# Shaping an antibody against a DUF2922 domain-containing protein

Our target, a DUF2922 domain-containing protein from Bacillus thermotolerans: MNTVLELYFISQLGEEEKMTVRNPKPDLTADEIKSVMEDMIAADIFVTPSGAIASPSRARYVKRTTQDVEF

Our starting binder, an antibody Fv: VH: EVKLQESGGGLVQPGGSLKLSCATSGFTDDLYLSYWVRQTPEKRLEWVAYIDGVTDRRYYPDTVKGRFTISRDNAKNTLYLQMSRLKSEDTAMYYCARYSFVTHDDYWGQGTTVTVSS VL: DIVLTQSPSSLSASLGDTITITCHASQNVDNYLSWYQQKPGNIPKLLIYKASNLQTGVPSRFSGSGSGTGFTLTISSLQPEDIATYYCQQMYGQPFTFGGGTKLEIK

This is the structural model for those sequences.
Amino acid sequence: MNTVLELYFISQLGEEEKMTVRNPKPDLTADEIKSVMEDMIAADIFVTPSGAIASPSRARYVKRTTQDVEF
Amino acid sequence: EVKLQESGGGLVQPGGSLKLSCATSGFTDDLYLSYWVRQTPEKRLEWVAYIDGVTDRRYYPDTVKGRFTISRDNAKNTLYLQMSRLKSEDTAMYYCARYSFVTHDDYWGQGTTVTVSS
Amino acid sequence: DIVLTQSPSSLSASLGDTITITCHASQNVDNYLSWYQQKPGNIPKLLIYKASNLQTGVPSRFSGSGSGTGFTLTISSLQPEDIATYYCQQMYGQPFTFGGGTKLEIK
């Protein structure tokens, strides 16, 4: 069971686009995540279907858990 | 903990090909750039390829575009640089490295030498 | 390509001196400018990232300043272990590039 970090950017065409970090560093603060996103934009290597990432939108950690139901 | 180790360098004739490998271990997150940097005999440093840990997007400067290909095999924790149509100008020490967007740590291997000579 | 021009290309200084090395970028790189140290026989080591932030374990006698196109590395109270070549490097415009280096010798 892995936690992922979902980063949402506004692209150059104005669409909100998601990038999923499959093995994130846990427990990053909001300021740290925003700084990472700004650095990713500045590096100018990340592209989405609607263009390069242009600004941060939002981010979230997503943890999936499952519970088996016995009959 | 964190280790990078290059291999596969050697002597090759102009027009030849070579594949460099970089074994990696000890890395725990995907917010990074992996890259190859070369240092020429004149001690100049040049980025020659990079790949990000999130989208696997690859970049090359014009000096090597079309001749070099960066790739990785996540199952083997290995980064590769396939070099073709080698020129004497490609003679250098080749380092693999990884930069963290989170910590700004920058880890380098010890390098592998490529010599392109008749 | 963004060209980084370092000045001087070499310099000789005495122990205890304060020295400065400059890096000029041909285009704006905001603060995405780093400084590397390469001691003789060693691999490059990151000293300063994002213009002015010291990497962990780097002595406080190293400092960086600047933004946009002009950047300075300052080393105060020079020590024998500071003999190295210093490189600036930008991660703002593709391809990422290094300066030509500044070789520091201590007389």

The site combined a target helix carrying D39, A42 and A43, the following loop from D44 to V47, and a stretch from M19 to L28. The heavy chain covered most of the hydrophobic surface, while the light chain met the helix and the start of that loop. Numbering runs sequentially along each chain, not by an antibody scheme. All structures and binding outcomes here were computed, and none was measured.

## Heavy-chain D30Y and light-chain Y32F

The call for this pair was that predicted binding fell sharply. Heavy-chain D30 had hydrogen-bonded to target N23, and light-chain Y32 to target D39. The variant could not be placed reliably. Losing those polar anchors was a plausible cause, but neither mutation could be blamed alone.

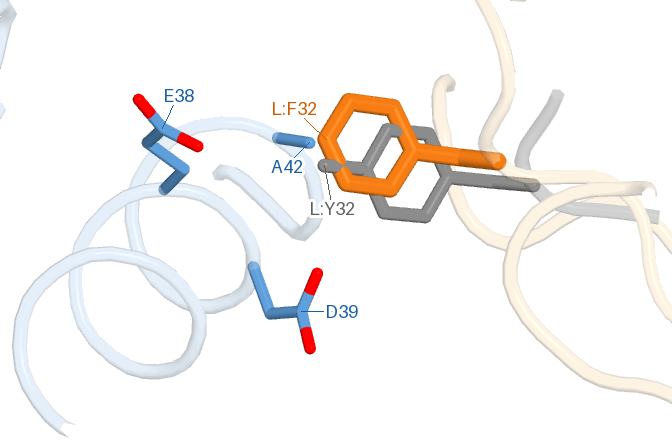
Light-chain Y32F near target E38, D39 and A42, with the old side chain gray, the new one orange and target residues blue. Dashes in these pictures mark polar contacts in a single prediction; only those that persist from model to model count as bonds in the text.

## Heavy-chain D29R

Heavy-chain D29R came in as a predicted regression from the starting design. The aspartate had rested against target P24 and K25. Arginine found no lasting partner, and neighbouring heavy-chain D30 lost part of its hydrogen bonding to target N23. Repulsion from target K25 may have unsettled the loop.

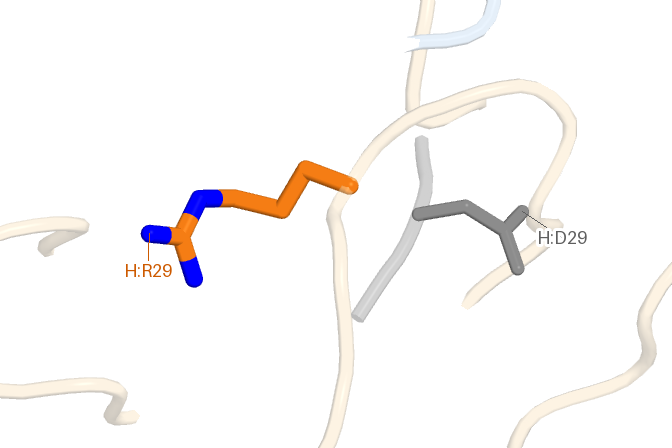
Heavy-chain D29R, with the old binder laid onto the new pose and no target residue near enough to draw.

## Light-chain F96Y

Swapping in light-chain F96Y gave a stronger predicted binder. This CDR-L3 ring still lay against target A43, but now also hydrogen-bonded to its backbone. The added hydroxyl apparently supplied a polar bond without sacrificing packing. We carried this variant forward as the best design so far.

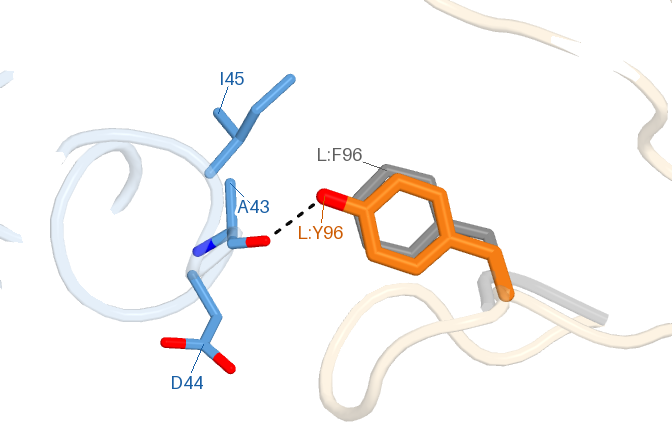
Light-chain F96Y beside target A43, D44 and I45.

## Heavy-chain V102I and light-chain G93K

In summary, these mutations were a predicted improvement, and both were kept. In CDR-H3, isoleucine retained valine's contacts with target K25 and L28, though not V36. Light-chain K93 only grazed target D44, perhaps offering some charge attraction. Heavy-chain Y59 also gained packing and a hydrogen bond at target I45, and the light-chain Q94 backbone bonded to target D44. We could not assign the credit to either mutation.

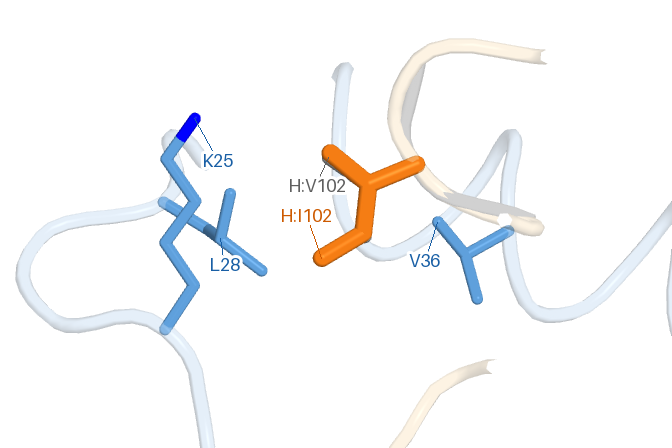
Heavy-chain V102I among target K25, L28 and V36.

## Heavy-chain L31V

Modelled with the target, the heavy-chain L31V variant seemed weaker than the best design so far. Leucine in CDR-H1 had touched target V21 and V36, whereas valine met target M40 and F46. Heavy-chain D30 lost its bonds to the target N23 backbone, suggesting that the shorter side chain seated the loop differently.

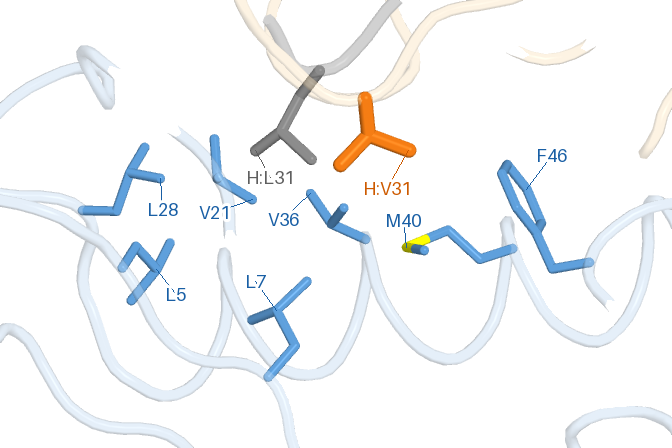
Heavy-chain L31V amid target residues including V21, V36, M40 and F46.

## Light-chain Y96F

For the reversal, light-chain Y96F, the computed call was that binding went down. Packing against target A43 survived, but the hydrogen bond to its backbone vanished, as did the bond from the light-chain Q94 backbone to target D44. That supported a role for the hydroxyl, and tyrosine stayed.

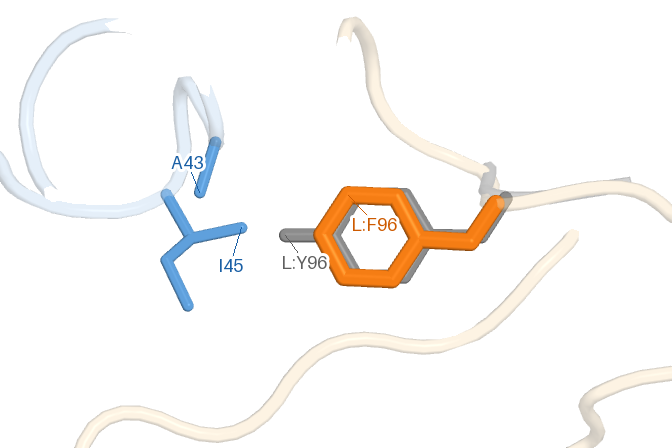
Light-chain Y96F beside target A43 and I45.

## Heavy-chain I102R

Heavy-chain I102R registered a large predicted regression from the best design so far. Arginine still touched target K25 and L28, so the contacts alone did not explain it. Possibly a spot that accepted nonpolar valine and isoleucine penalized a positive charge beside the target's lysine.

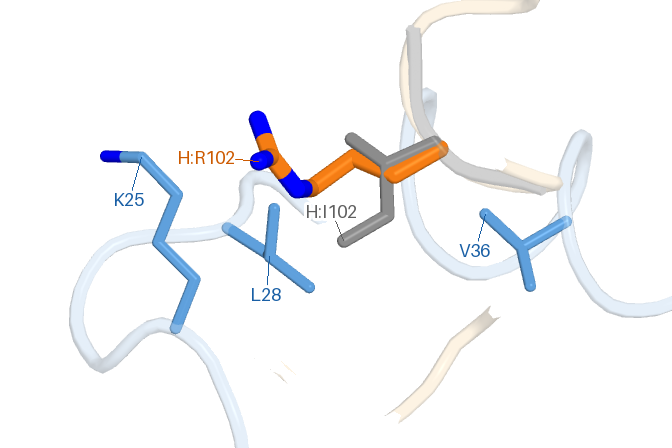
Heavy-chain I102R near target K25, L28 and V36.

## Heavy-chain F101Y

With heavy-chain F101Y swapped in, the binder ended up far weaker in the prediction. This CDR-H3 phenylalanine had nestled among target D39, M40, A43 and F46. Tyrosine met only target V36 and M40, and heavy-chain Y59 lost its bond to target I45. The largely hydrophobic pocket probably had no good place for a hydroxyl.

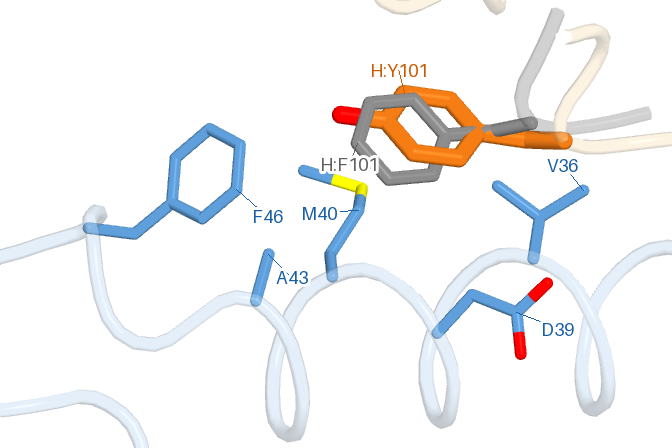
Heavy-chain F101Y among target V36, D39, M40, A43 and F46.

## Heavy-chain D52N and light-chain Y92I

This pair amounted to a large predicted setback. Heavy-chain N52 stayed against target F46 and added a hydrogen bond to the target I45 backbone, while light-chain I92 still touched target A42. Farther away, however, heavy-chain D30 let go of the target N23 backbone. That loss may have outweighed the local gain, though either mutation could have caused it.

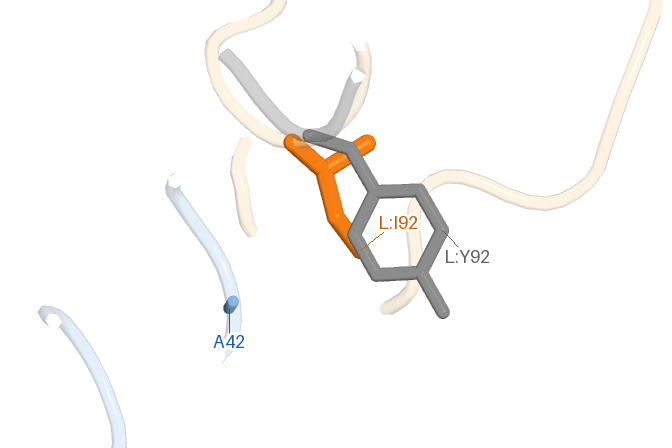
Light-chain Y92I beside target A42.

## Heavy-chain Y50H

In the modelled complex, the heavy-chain Y50H variant appeared to bind more weakly. Both rings at this CDR-H2 position lay against target I45, so the contacts offered no clear explanation. The smaller, more polar histidine may have covered that hydrophobic side chain less well.

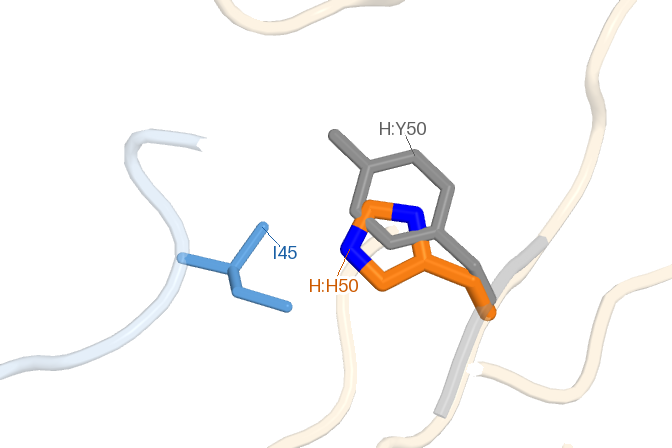
Heavy-chain Y50H beside target I45.

## Heavy-chain F101L

The call on heavy-chain F101L was a steep drop in predicted binding. No dependable arrangement of the complex emerged, so we could not read the new contacts. Leucine preserved hydrophobic character, but presumably could not replace the broad ring against target M40 and F46.

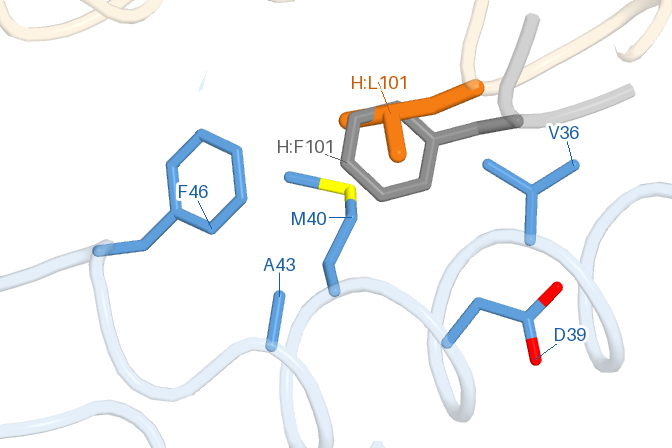
Heavy-chain F101L with target V36, D39, M40, A43 and F46.

## Heavy-chain F101I

Heavy-chain F101I came out as a severe predicted regression, again with the binder's placement uncertain. Isoleucine branches close to the backbone and has no flat face. Alongside tyrosine and leucine, it suggested that the target's pocket needed both aromatic shape and a nonpolar tip.

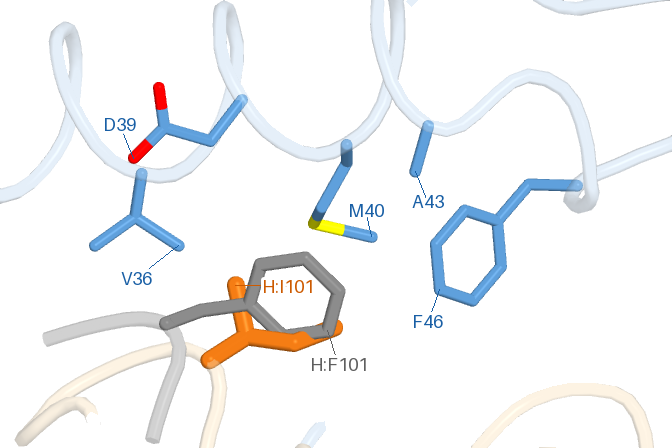
Heavy-chain F101I with target V36, D39, M40, A43 and F46.

## Heavy-chain D52G and light-chain Q94D

Swapping in this pair left a much weaker predicted binder. Heavy-chain G52 gave up the contact with target F46, and light-chain D94 lost glutamine's hydrogen bonds to target D44. Glycine may have loosened CDR-H2, and aspartate may have been repelled by target D44, but the variant did not separate these effects.

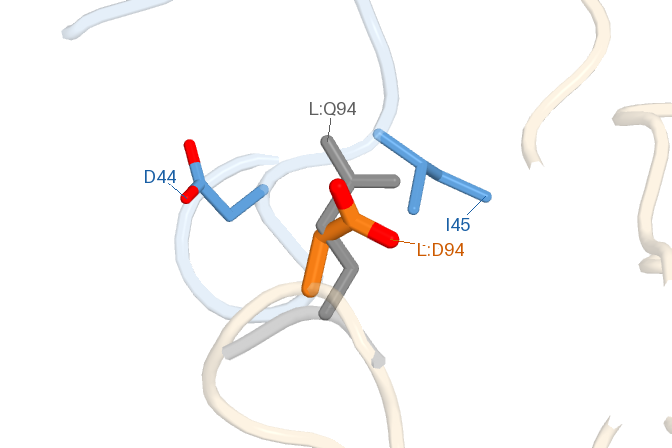
Light-chain Q94D near target D44 and I45.

## Heavy-chain Y59N

The summary for heavy-chain Y59N was a predicted setback. This CDR-H2 tyrosine had leaned on target I45 and hydrogen-bonded to its backbone. Asparagine did neither, probably for lack of reach, and the light-chain Q94 backbone also lost its bond to target D44.

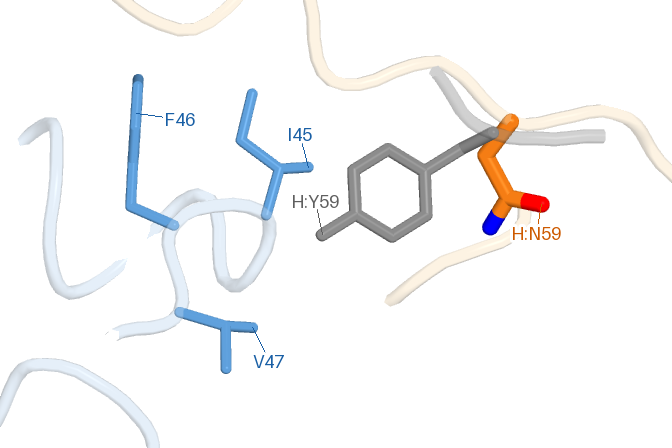
Heavy-chain Y59N near target I45, F46 and V47.

## Heavy-chain R57V

Once modelled, the heavy-chain R57V variant looked like a weaker binder. Arginine in CDR-H2 had lain against target V47, whereas valine merely brushed target I45. Despite new packing elsewhere, heavy-chain F101 lost touch with target D39, and heavy-chain D30 lost a bond to target N23. Length seemingly mattered more here than hydrophobicity.

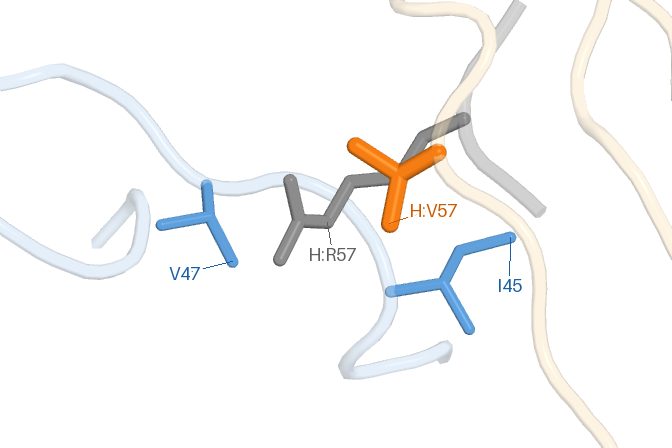
Heavy-chain R57V near target I45 and V47.

## Light-chain Y92R

The call for light-chain Y92R was that predicted binding rose, and the mutation was kept. Arginine preserved tyrosine's packing against target A42 and added a hydrogen bond to its backbone. Carbonyls are often exposed where a helix ends, which could explain why a long, positively charged donor suited this CDR-L3 position.

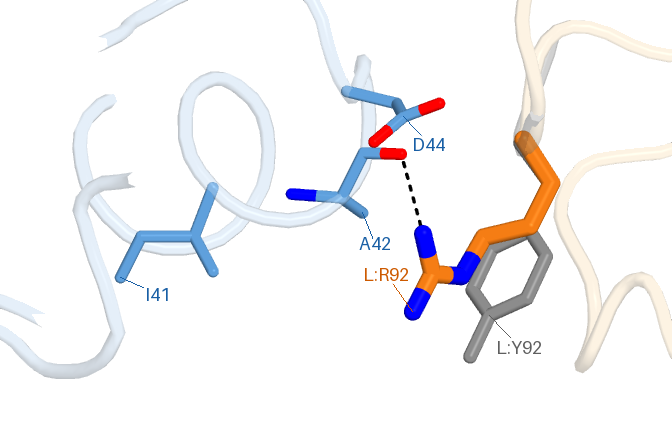
Light-chain Y92R near target I41, A42 and D44.

## Heavy-chain V102I with light-chain Y92R, G93K and F96Y

These mutations together gave the best design overall. It was predicted to bind far better than the start, and its interface was modelled with confidence.

The final sequence: VH: EVKLQESGGGLVQPGGSLKLSCATSGFTDDLYLSYWVRQTPEKRLEWVAYIDGVTDRRYYPDTVKGRFTISRDNAKNTLYLQMSRLKSEDTAMYYCARYSFITHDDYWGQGTTVTVSS VL: DIVLTQSPSSLSASLGDTITITCHASQNVDNYLSWYQQKPGNIPKLLIYKASNLQTGVPSRFSGSGSGTGFTLTISSLQPEDIATYYCQQMRKQPYTFGGGTKLEIK

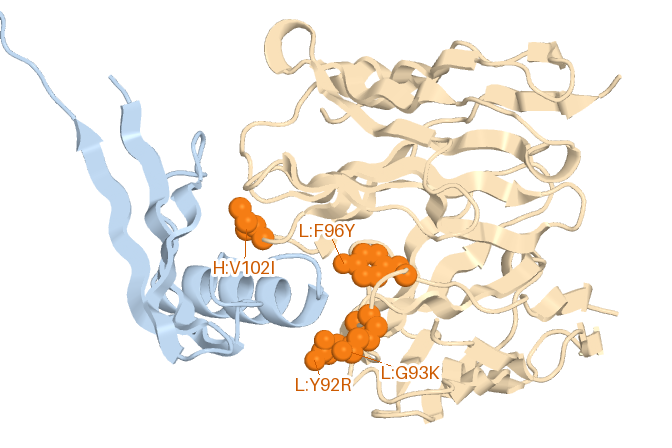
The whole final complex, with the target pale blue, the binder pale orange and side chains that differ from the start as orange spheres.

So what did this target want from a binder? At the centre, the predictions favored phenylalanine at heavy-chain 101, against target M40 and F46, supported by leucine at heavy-chain 31 and a nonpolar side chain such as isoleucine at heavy-chain 102. Along target I45 and V47, they favored large side chains: heavy-chain Y50, Y59 and R57.

Around that core, they favored hydrogen bonds to the target's backbone, with light-chain R92, Y96 and Q94 reaching target A42, A43 and D44, respectively, and heavy-chain D30 holding target N23. Light-chain Y32 and K50 supplied polar partners for target D39. The evidence was less direct for heavy-chain D30 and D52 and light-chain Y32, K93 and Q94, which changed only in paired mutations, and light-chain K50 was never varied.

The predictions argued against arginine near target K25, against a hydroxyl or an aliphatic replacement at heavy-chain 101, and against shortening the side chains that reached the target's I45 loop.